# Substitutions in an antibody Fv against an HPr domain protein

The target is an HPr domain-containing protein from Oscillospiraceae.

Target sequence: MIQKTFTLHSQYGFHLRPAQVMVETMTPFASDIHIQTGNDSEADAKSLLGLMSLGLADRQSVQVEISGSDEAEAMSAMEQLFQTNFGE

Starting Fv: VH: QVQLVQSGAEVKKPGSSVKVSCKASGGYFVVDSISWVRQAPGQGLEYLGWIEALEDITKYNEKFKGRVTITADKSTSTAYMELSSLRSEDTAVYYCARRDVEEETNTILYYWGQGTMVTVSS VL: DVVMTQSPLSLPVTLGQPASISCRSSQSLVFGVGITYLYWFQQRPGQSPRRLIYKVSNRDSGVPDRFSGSGSGTDFTLKISRVEAEDVGVYYCMQDIQLIWTFGQGTKLEIK

Here is the predicted structure of the unmutated complex.
Amino acid sequence: MIQKTFTLHSQYGFHLRPAQVMVETMTPFASDIHIQTGNDSEADAKSLLGLMSLGLADRQSVQVEISGSDEAEAMSAMEQLFQTNFGE
Amino acid sequence: QVQLVQSGAEVKKPGSSVKVSCKASGGYFVVDSISWVRQAPGQGLEYLGWIEALEDITKYNEKFKGRVTITADKSTSTAYMELSSLRSEDTAVYYCARRDVEEETNTILYYWGQGTMVTVSS
Amino acid sequence: DVVMTQSPLSLPVTLGQPASISCRSSQSLVFGVGITYLYWFQQRPGQSPRRLIYKVSNRDSGVPDRFSGSGSGTDFTLKISRVEAEDVGVYYCMQDIQLIWTFGQGTKLEIK
């Protein structure tokens, strides 16, 4: 299991398009991938409805937990998503 | 199961405003967004903007920024689009559209309202 | 703004014959990890629009397999292998890369 905290840079929040990008990027990995906020909100990174339900705001801290056989590769992909701001 | 029911047709004078409602039933209104699109007679589809109702975040097409206001009332599951300073070229059918997510398949579904005819005439 | 250009704008077709509609965007619709945000909608006479194809080539549930989408980058095509009477209507391509949807002008498919 590995954990990393990211800061979301999304002027319009974590709406459908960033959520879709995350789901499509993460679904091929065998690992369990969870997104957490500081207020007990949690979602599976492979669940589109779950991600949209988080209500993430611009500049919000997001903790990612990844556990599985490919957790290193999944975290690297996650890092690229946040670094490229989900292509926004 | 998700249905969007819009308010009835309106006839307006130039310079006035119109407010169209879109009531959602079924699904999770506060989790998704409501988009607004119009279609002038014999013309194509034109996007106005959207609202994410949970956080009250809006984005407008720049063509209409300054004349369009999109709001939502979570207690009634109703979105509103108000267009001000009406002109004859604003005569169109106005649609609301909603995305819903089927979690088991991660499929995005689009539901459209029935449309609201707004006629702007002197 | 991303401009979407369709051709033809009017498409009379004989029943049972194929139809092809072209859509071009003013910029690439590829975003994120290589996903292309190009959609096709059908609007039958007197009805609200209905999505047919998402992400270039994926058919929505209930869409007949005679509909297919293809293309990449800025050039996209919707094909109907054998046109049926129920296919009459206007077809739109749409992009969703910049949070504001823009539509092609529409292609009116009619039976001649």

The site spans helical target residues, including L16, R17, Q20, E24, L48, L49 and M52, and loop residues such as Y12, H15, K46, F86 and G87. Binder residues are marked VH or VL and numbered sequentially along each chain, not by an antibody scheme. All structures and outcomes here are computed predictions, not laboratory measurements.

Each round is compared with the template, the best design so far, and its substitutions are carried forward only if the variant improves on it.

## The light-chain loops, CDR-H2 and CDR-H3

Round 1. What does VL Y37→K, in CDR-L1, do to binding?

Result: Reduced binding is predicted. An aromatic ring gives way to a flexible, positively charged chain. Neither the starting design nor this variant can be placed reliably on the target, so no particular contact explains the loss.

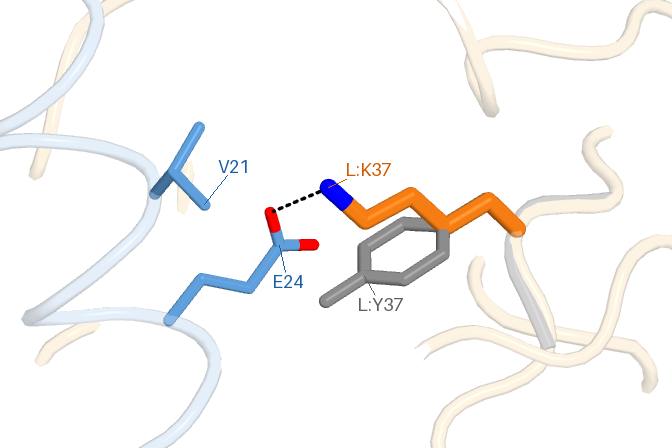
VL Y37→K with target V21 and E24, the old binder laid onto the new pose; the old side chain is gray, the new one orange and target residues blue. The close-ups each come from a single predicted structure, whose polar contacts are dashed; some don't hold up in repeat predictions, and the text doesn't count them.

Round 2. Is VL L99→T, in CDR-L3, worth pursuing?

Result: No, it is predicted to bind worse. Threonine is shorter and more polar than leucine, so lost hydrophobic surface may matter, although the binding geometry remains uncertain.

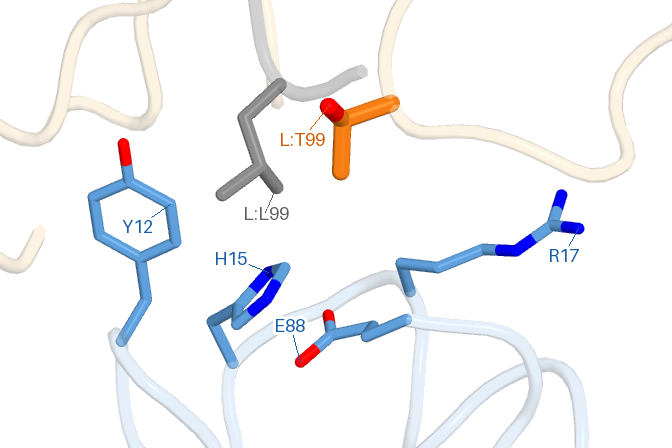
VL L99→T with target Y12, H15, R17 and E88.

Round 3. Is VH N106→Y, in CDR-H3, likely to gain or lose affinity?

Result: It is expected to lose affinity. A small amide becomes a bulky ring, but without a dependable pose, crowding is only a guess.

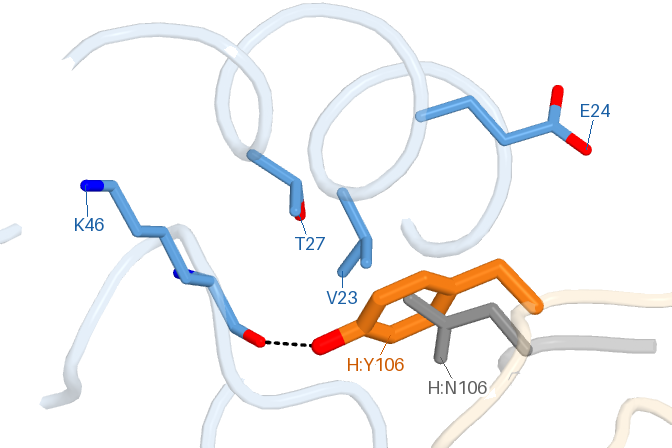
Overlay of VH N106→Y with target V23, E24, T27 and K46.

Round 4. Could you say whether VL D96→K, in CDR-L3, hurts the interaction?

Result: Yes, it is predicted to hurt. The charge flips from negative to positive, with no partner identifiable in either model.

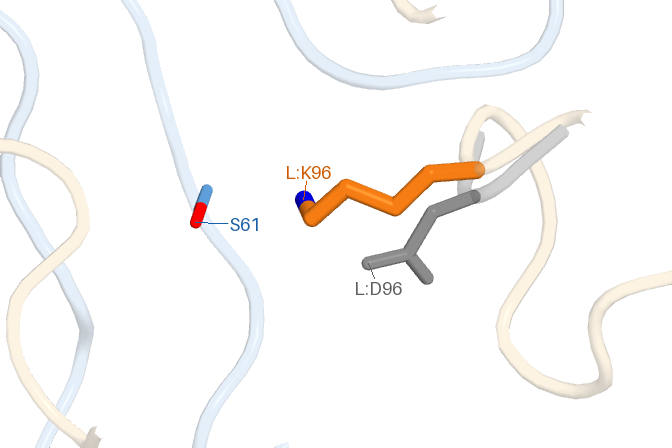
Overlay of VL D96→K with target S61.

Round 5. What is the binding consequence of VL I97→P, in CDR-L3?

Result: Predicted binding is essentially unaltered. Proline restricts the backbone, yet the Fv's placement stays unresolved.

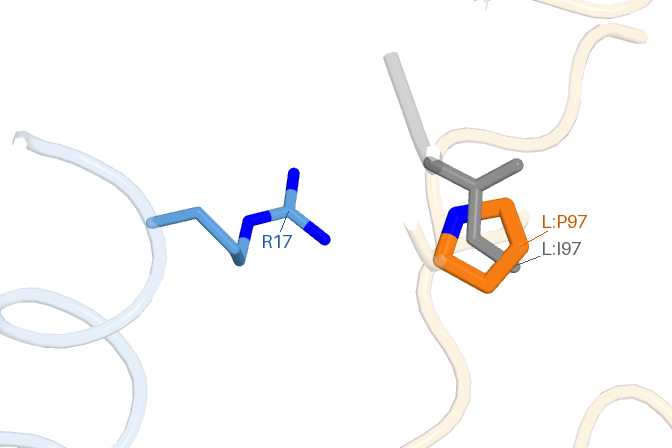
VL I97→P with target R17.

Round 6. Is VH L54→F, in CDR-H2, worth taking further?

Result: No, modelled binding is worse. Both side chains are hydrophobic, which suggests that size or shape matters, though no trustworthy contacts confirm it.

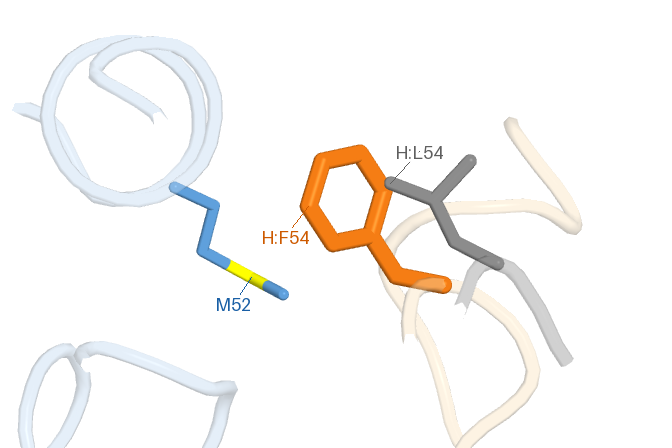
Overlay of VH L54→F with target M52.

Round 7. Should VL D96→S raise or lower affinity?

Result: Lower affinity is expected, again with no settled pose. Removing the charge and reversing it both do harm, so the acid itself may be useful.

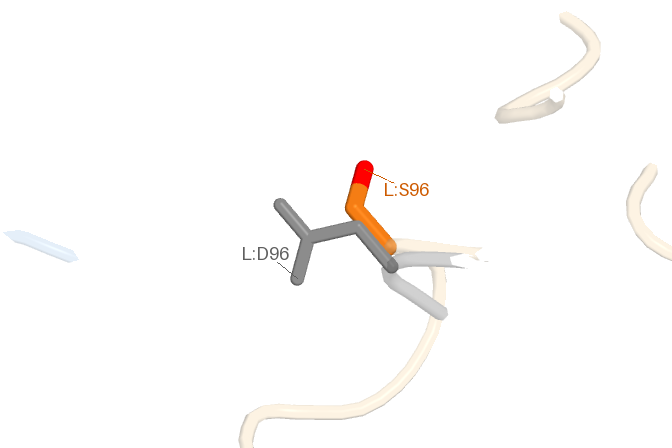
Overlay of VL D96→S, with no target residue close enough to draw.

Round 8. Would VH T58→S/N106→I, in CDR-H2 and CDR-H3, hurt the interaction?

Result: No, it is predicted to stay about the same. The pose is still uncertain, and the two substitutions could be individually neutral or could offset each other.

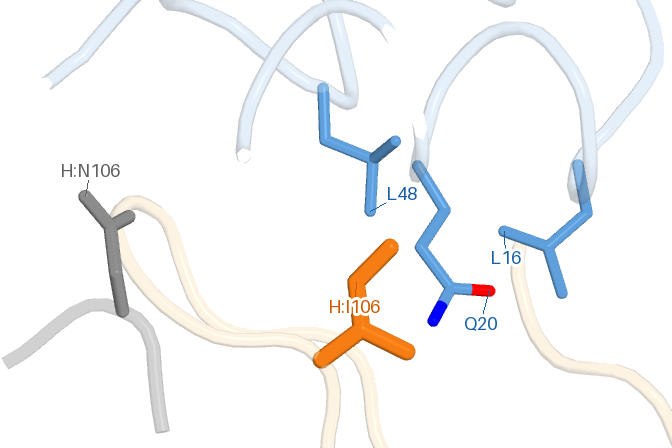
Overlay of VH N106→I with target L16, Q20 and L48.

Round 9. How does VL F31→S, in CDR-L1, affect binding?

Result: Greatly enhanced binding is predicted, and this variant becomes the template. The Fv now takes a well-defined pose, in which the serine just grazes target G87. So slight a contact is unlikely to supply the gain. More plausibly, the phenyl ring obstructs the approach to this target loop and the small serine makes room.

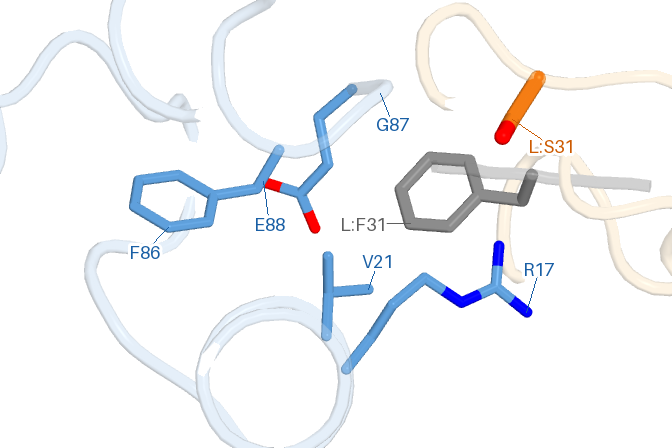
VL F31→S with target R17, V21, F86, G87 and E88.

Round 10. Is VL Q98→R, in CDR-L3, worth pursuing?

Result: No, it is computed to bind worse. Glutamine and arginine both only brush target R17, so the contacts do not explain the difference. Repulsion between the two arginines is one possibility.

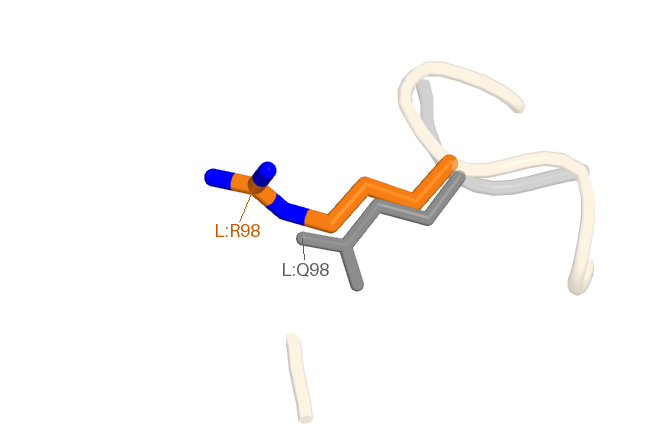
VL Q98→R, with no target residue close enough to draw.

## Around target H15, L16 and L48

Round 11. Is VH R99→D, in CDR-H3, likely to gain or lose affinity?

Result: A large loss is predicted. Aspartate rests against target L16, which arginine hardly reaches, but the pose shifts. VH E52 gains packing and a hydrogen bond to the backbone at target L16, and VH E104 bonds to the backbone of target L48.

In exchange, VH K59 loses its hydrogen bond to target Y12, VH E103 leaves target L49, and VH N106 loses its bond to the backbone of target K46. Another acid in a loop already carrying VH D100, E102, E103 and E104 may drive this rearrangement.

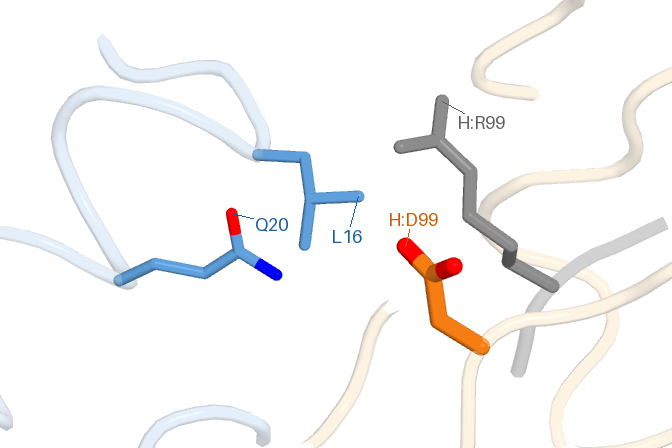
VH R99→D with target L16 and Q20.

Round 12. Could you say whether VH V101→I, in CDR-H3, harms the interaction?

Result: Yes, harm is predicted. Valine contacts target L48, and the larger isoleucine also reaches L49. VH W50 picks up target Y12 and VH I108 picks up target L48, while VH L54 loses target M52. The extra methyl group may disturb the neighbouring fit, and added contacts need not mean a better interface.

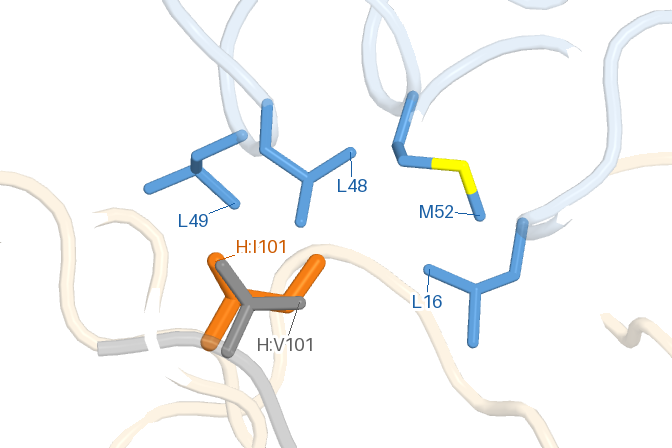
VH V101→I with target L16, L48, L49 and M52.

Round 13. What is the binding consequence of VH E55→L, in CDR-H2?

Result: Enhanced binding is predicted, and the substitution joins the template. Glutamate only skims target M52 and G55, whereas leucine lies against target H15. VH W50 also gains packing with target Y12, and VH E52 a hydrogen bond to the backbone of target L16. A nonpolar side chain probably suits this patch because it avoids the cost of stripping water from a carboxylate.

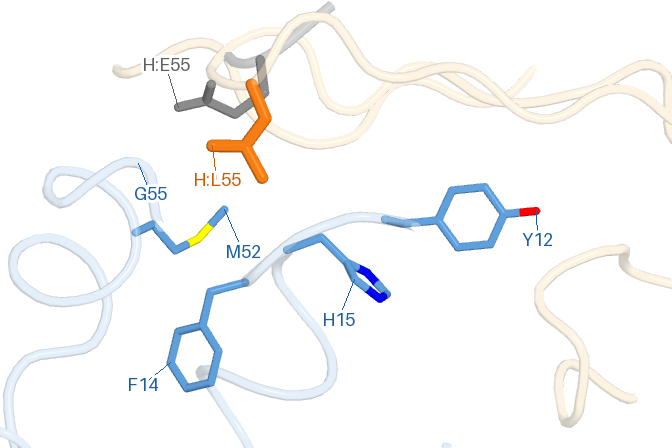
VH E55→L with target Y12, F14, H15, M52 and G55.

Round 14. Is VH N106→S worth taking further?

Result: No, weaker binding is expected. Asparagine hydrogen-bonds to the backbone of target K46 and L48 and leans on L48. Serine keeps only the bond to L48, apparently too short to bridge both. VH W50 also loses its packing with target Y12 and H15.

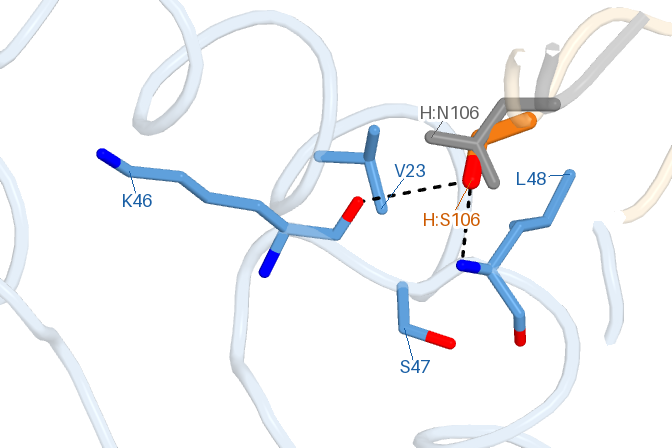
VH N106→S with target V23, K46, S47 and L48.

Round 15. Should VH L55→M/VL G32→Y, in CDR-H2 and CDR-L1, raise or lower affinity?

Result: Lower affinity is predicted. Methionine keeps target H15 and adds F14. Tyrosine makes only a glancing contact with target G87, where glycine lightly meets both T84 and G87. Meanwhile VH W50 loses target Y12, and VH E52 its bond to the backbone of target L16. These losses may explain the decline, but neither substitution can be blamed alone.

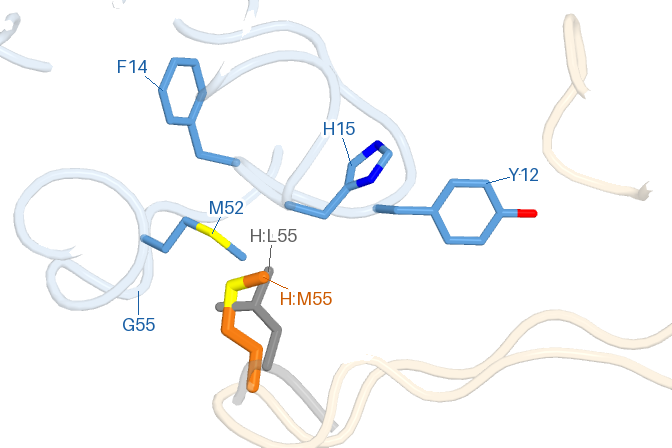
VH L55→M with target Y12, F14, H15, M52 and G55.

## Charged positions in CDR-H3 and CDR-H2

Round 16. Would VH D100→A/E102→D, in CDR-H3, hurt the interaction?

Result: No, it is predicted to help, and both substitutions enter the template. Neither position holds a lasting target contact before or after, so the effect is probably indirect: removing one acid and shortening another may let the loop settle differently.

New packing joins VH Y28 to target L49, VH L54 to target S53 and VH L55 to target A57. VH V30, W50 and E52 lose target L49, H15 and M52, respectively. The credit belongs to the pair, since neither is tested alone.

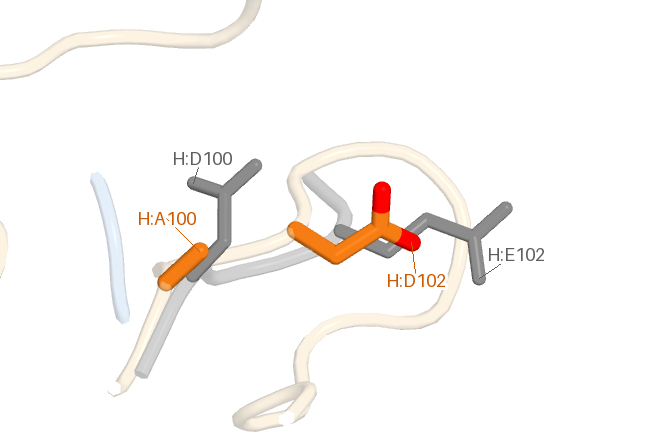
VH D100→A/E102→D, with no target residue close enough to draw.

Round 17. What does VH R99→D do to binding on this template?

Result: Predicted binding is about the same, so the template keeps arginine. Here arginine sits against target L16, and aspartate scarcely meets it. The contrast with round 11 shows that context matters. Perhaps an acid is tolerated once neighbouring VH D100 is gone, although VH positions 55 and 102 also differ.

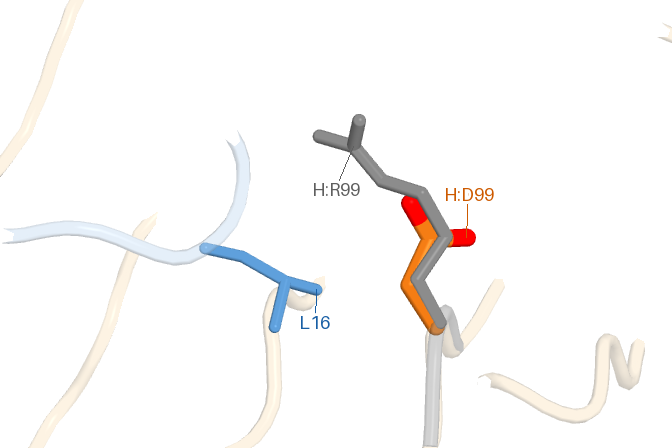
VH R99→D with target L16.

Round 18. Is VH E52→M, in CDR-H2, worth pursuing?

Result: No, it is predicted to bind far worse, and the Fv no longer has a reliable pose. Glutamate fits against target H15 and L16 and accepts a hydrogen bond from the L16 backbone. Methionine has similar length but no carboxylate, which suggests that this polar contact anchors the template.

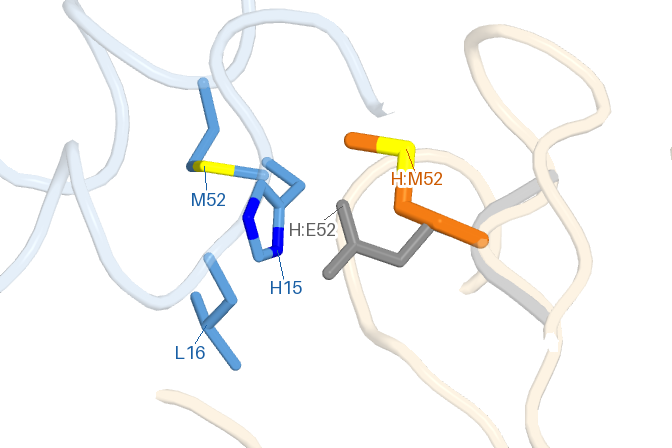
VH E52→M laid onto the template's pose, with target H15, L16 and M52.

## The whole interface

The best design is the round 16 variant, carrying VL F31→S and VH E55→L/D100→A/E102→D. Its interface is confidently modelled, and its predicted binding is far better than that of the start.

Final Fv: VH: QVQLVQSGAEVKKPGSSVKVSCKASGGYFVVDSISWVRQAPGQGLEYLGWIEALLDITKYNEKFKGRVTITADKSTSTAYMELSSLRSEDTAVYYCARRAVDEETNTILYYWGQGTMVTVSS VL: DVVMTQSPLSLPVTLGQPASISCRSSQSLVSGVGITYLYWFQQRPGQSPRRLIYKVSNRDSGVPDRFSGSGSGTDFTLKISRVEAEDVGVYYCMQDIQLIWTFGQGTKLEIK

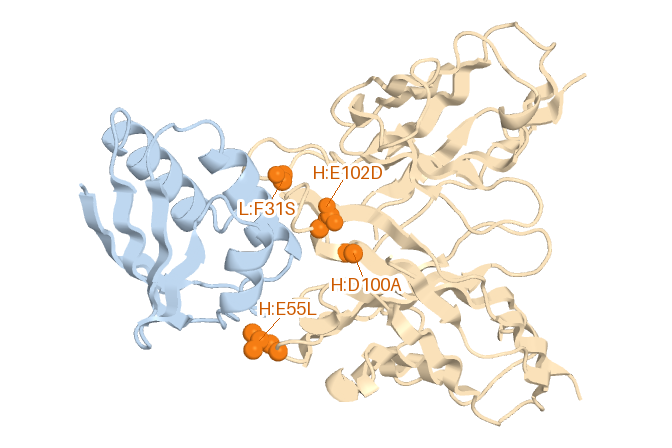
The final complex, with the target pale blue, the binder pale orange and side chains that differ from the start as orange spheres.

In the light chain, the predictions favor a small residue at VL 31, which joins VL V33 against target G87. They also favor an acid at VL 96, which forms a salt bridge with target R17 in the final model. That arginine also lies against VL Y37 and L99 and bonds to the backbone of VL D96 and I97, which may explain the losses in rounds 1, 2, 4 and 7. VL K55 adds an untested salt bridge to target E24.

In the heavy chain, they favor polar groups that reach the target backbone: VH E52 for target L16, and VH N106 for target K46 and L48. Around these belong moderately sized aliphatic residues, namely leucine at VH 54 and 55 and valine at VH 101. VH W50, I57 and K59 surround target Y12, and VH I108 covers target L16, Q20 and L48, though none of these is varied. Alanine at VH 100 and aspartate at VH 102 are favored as a pair.

The predictions argue against phenylalanine at VL 31, extra bulk at VH 54 or 101, tyrosine or serine at VH 106, and positive charge at VL 37, 96 or 98. The largest predicted penalties come from replacing VH E52 with methionine and from placing an acid at VH 99 while CDR-H3 retains all its original acids.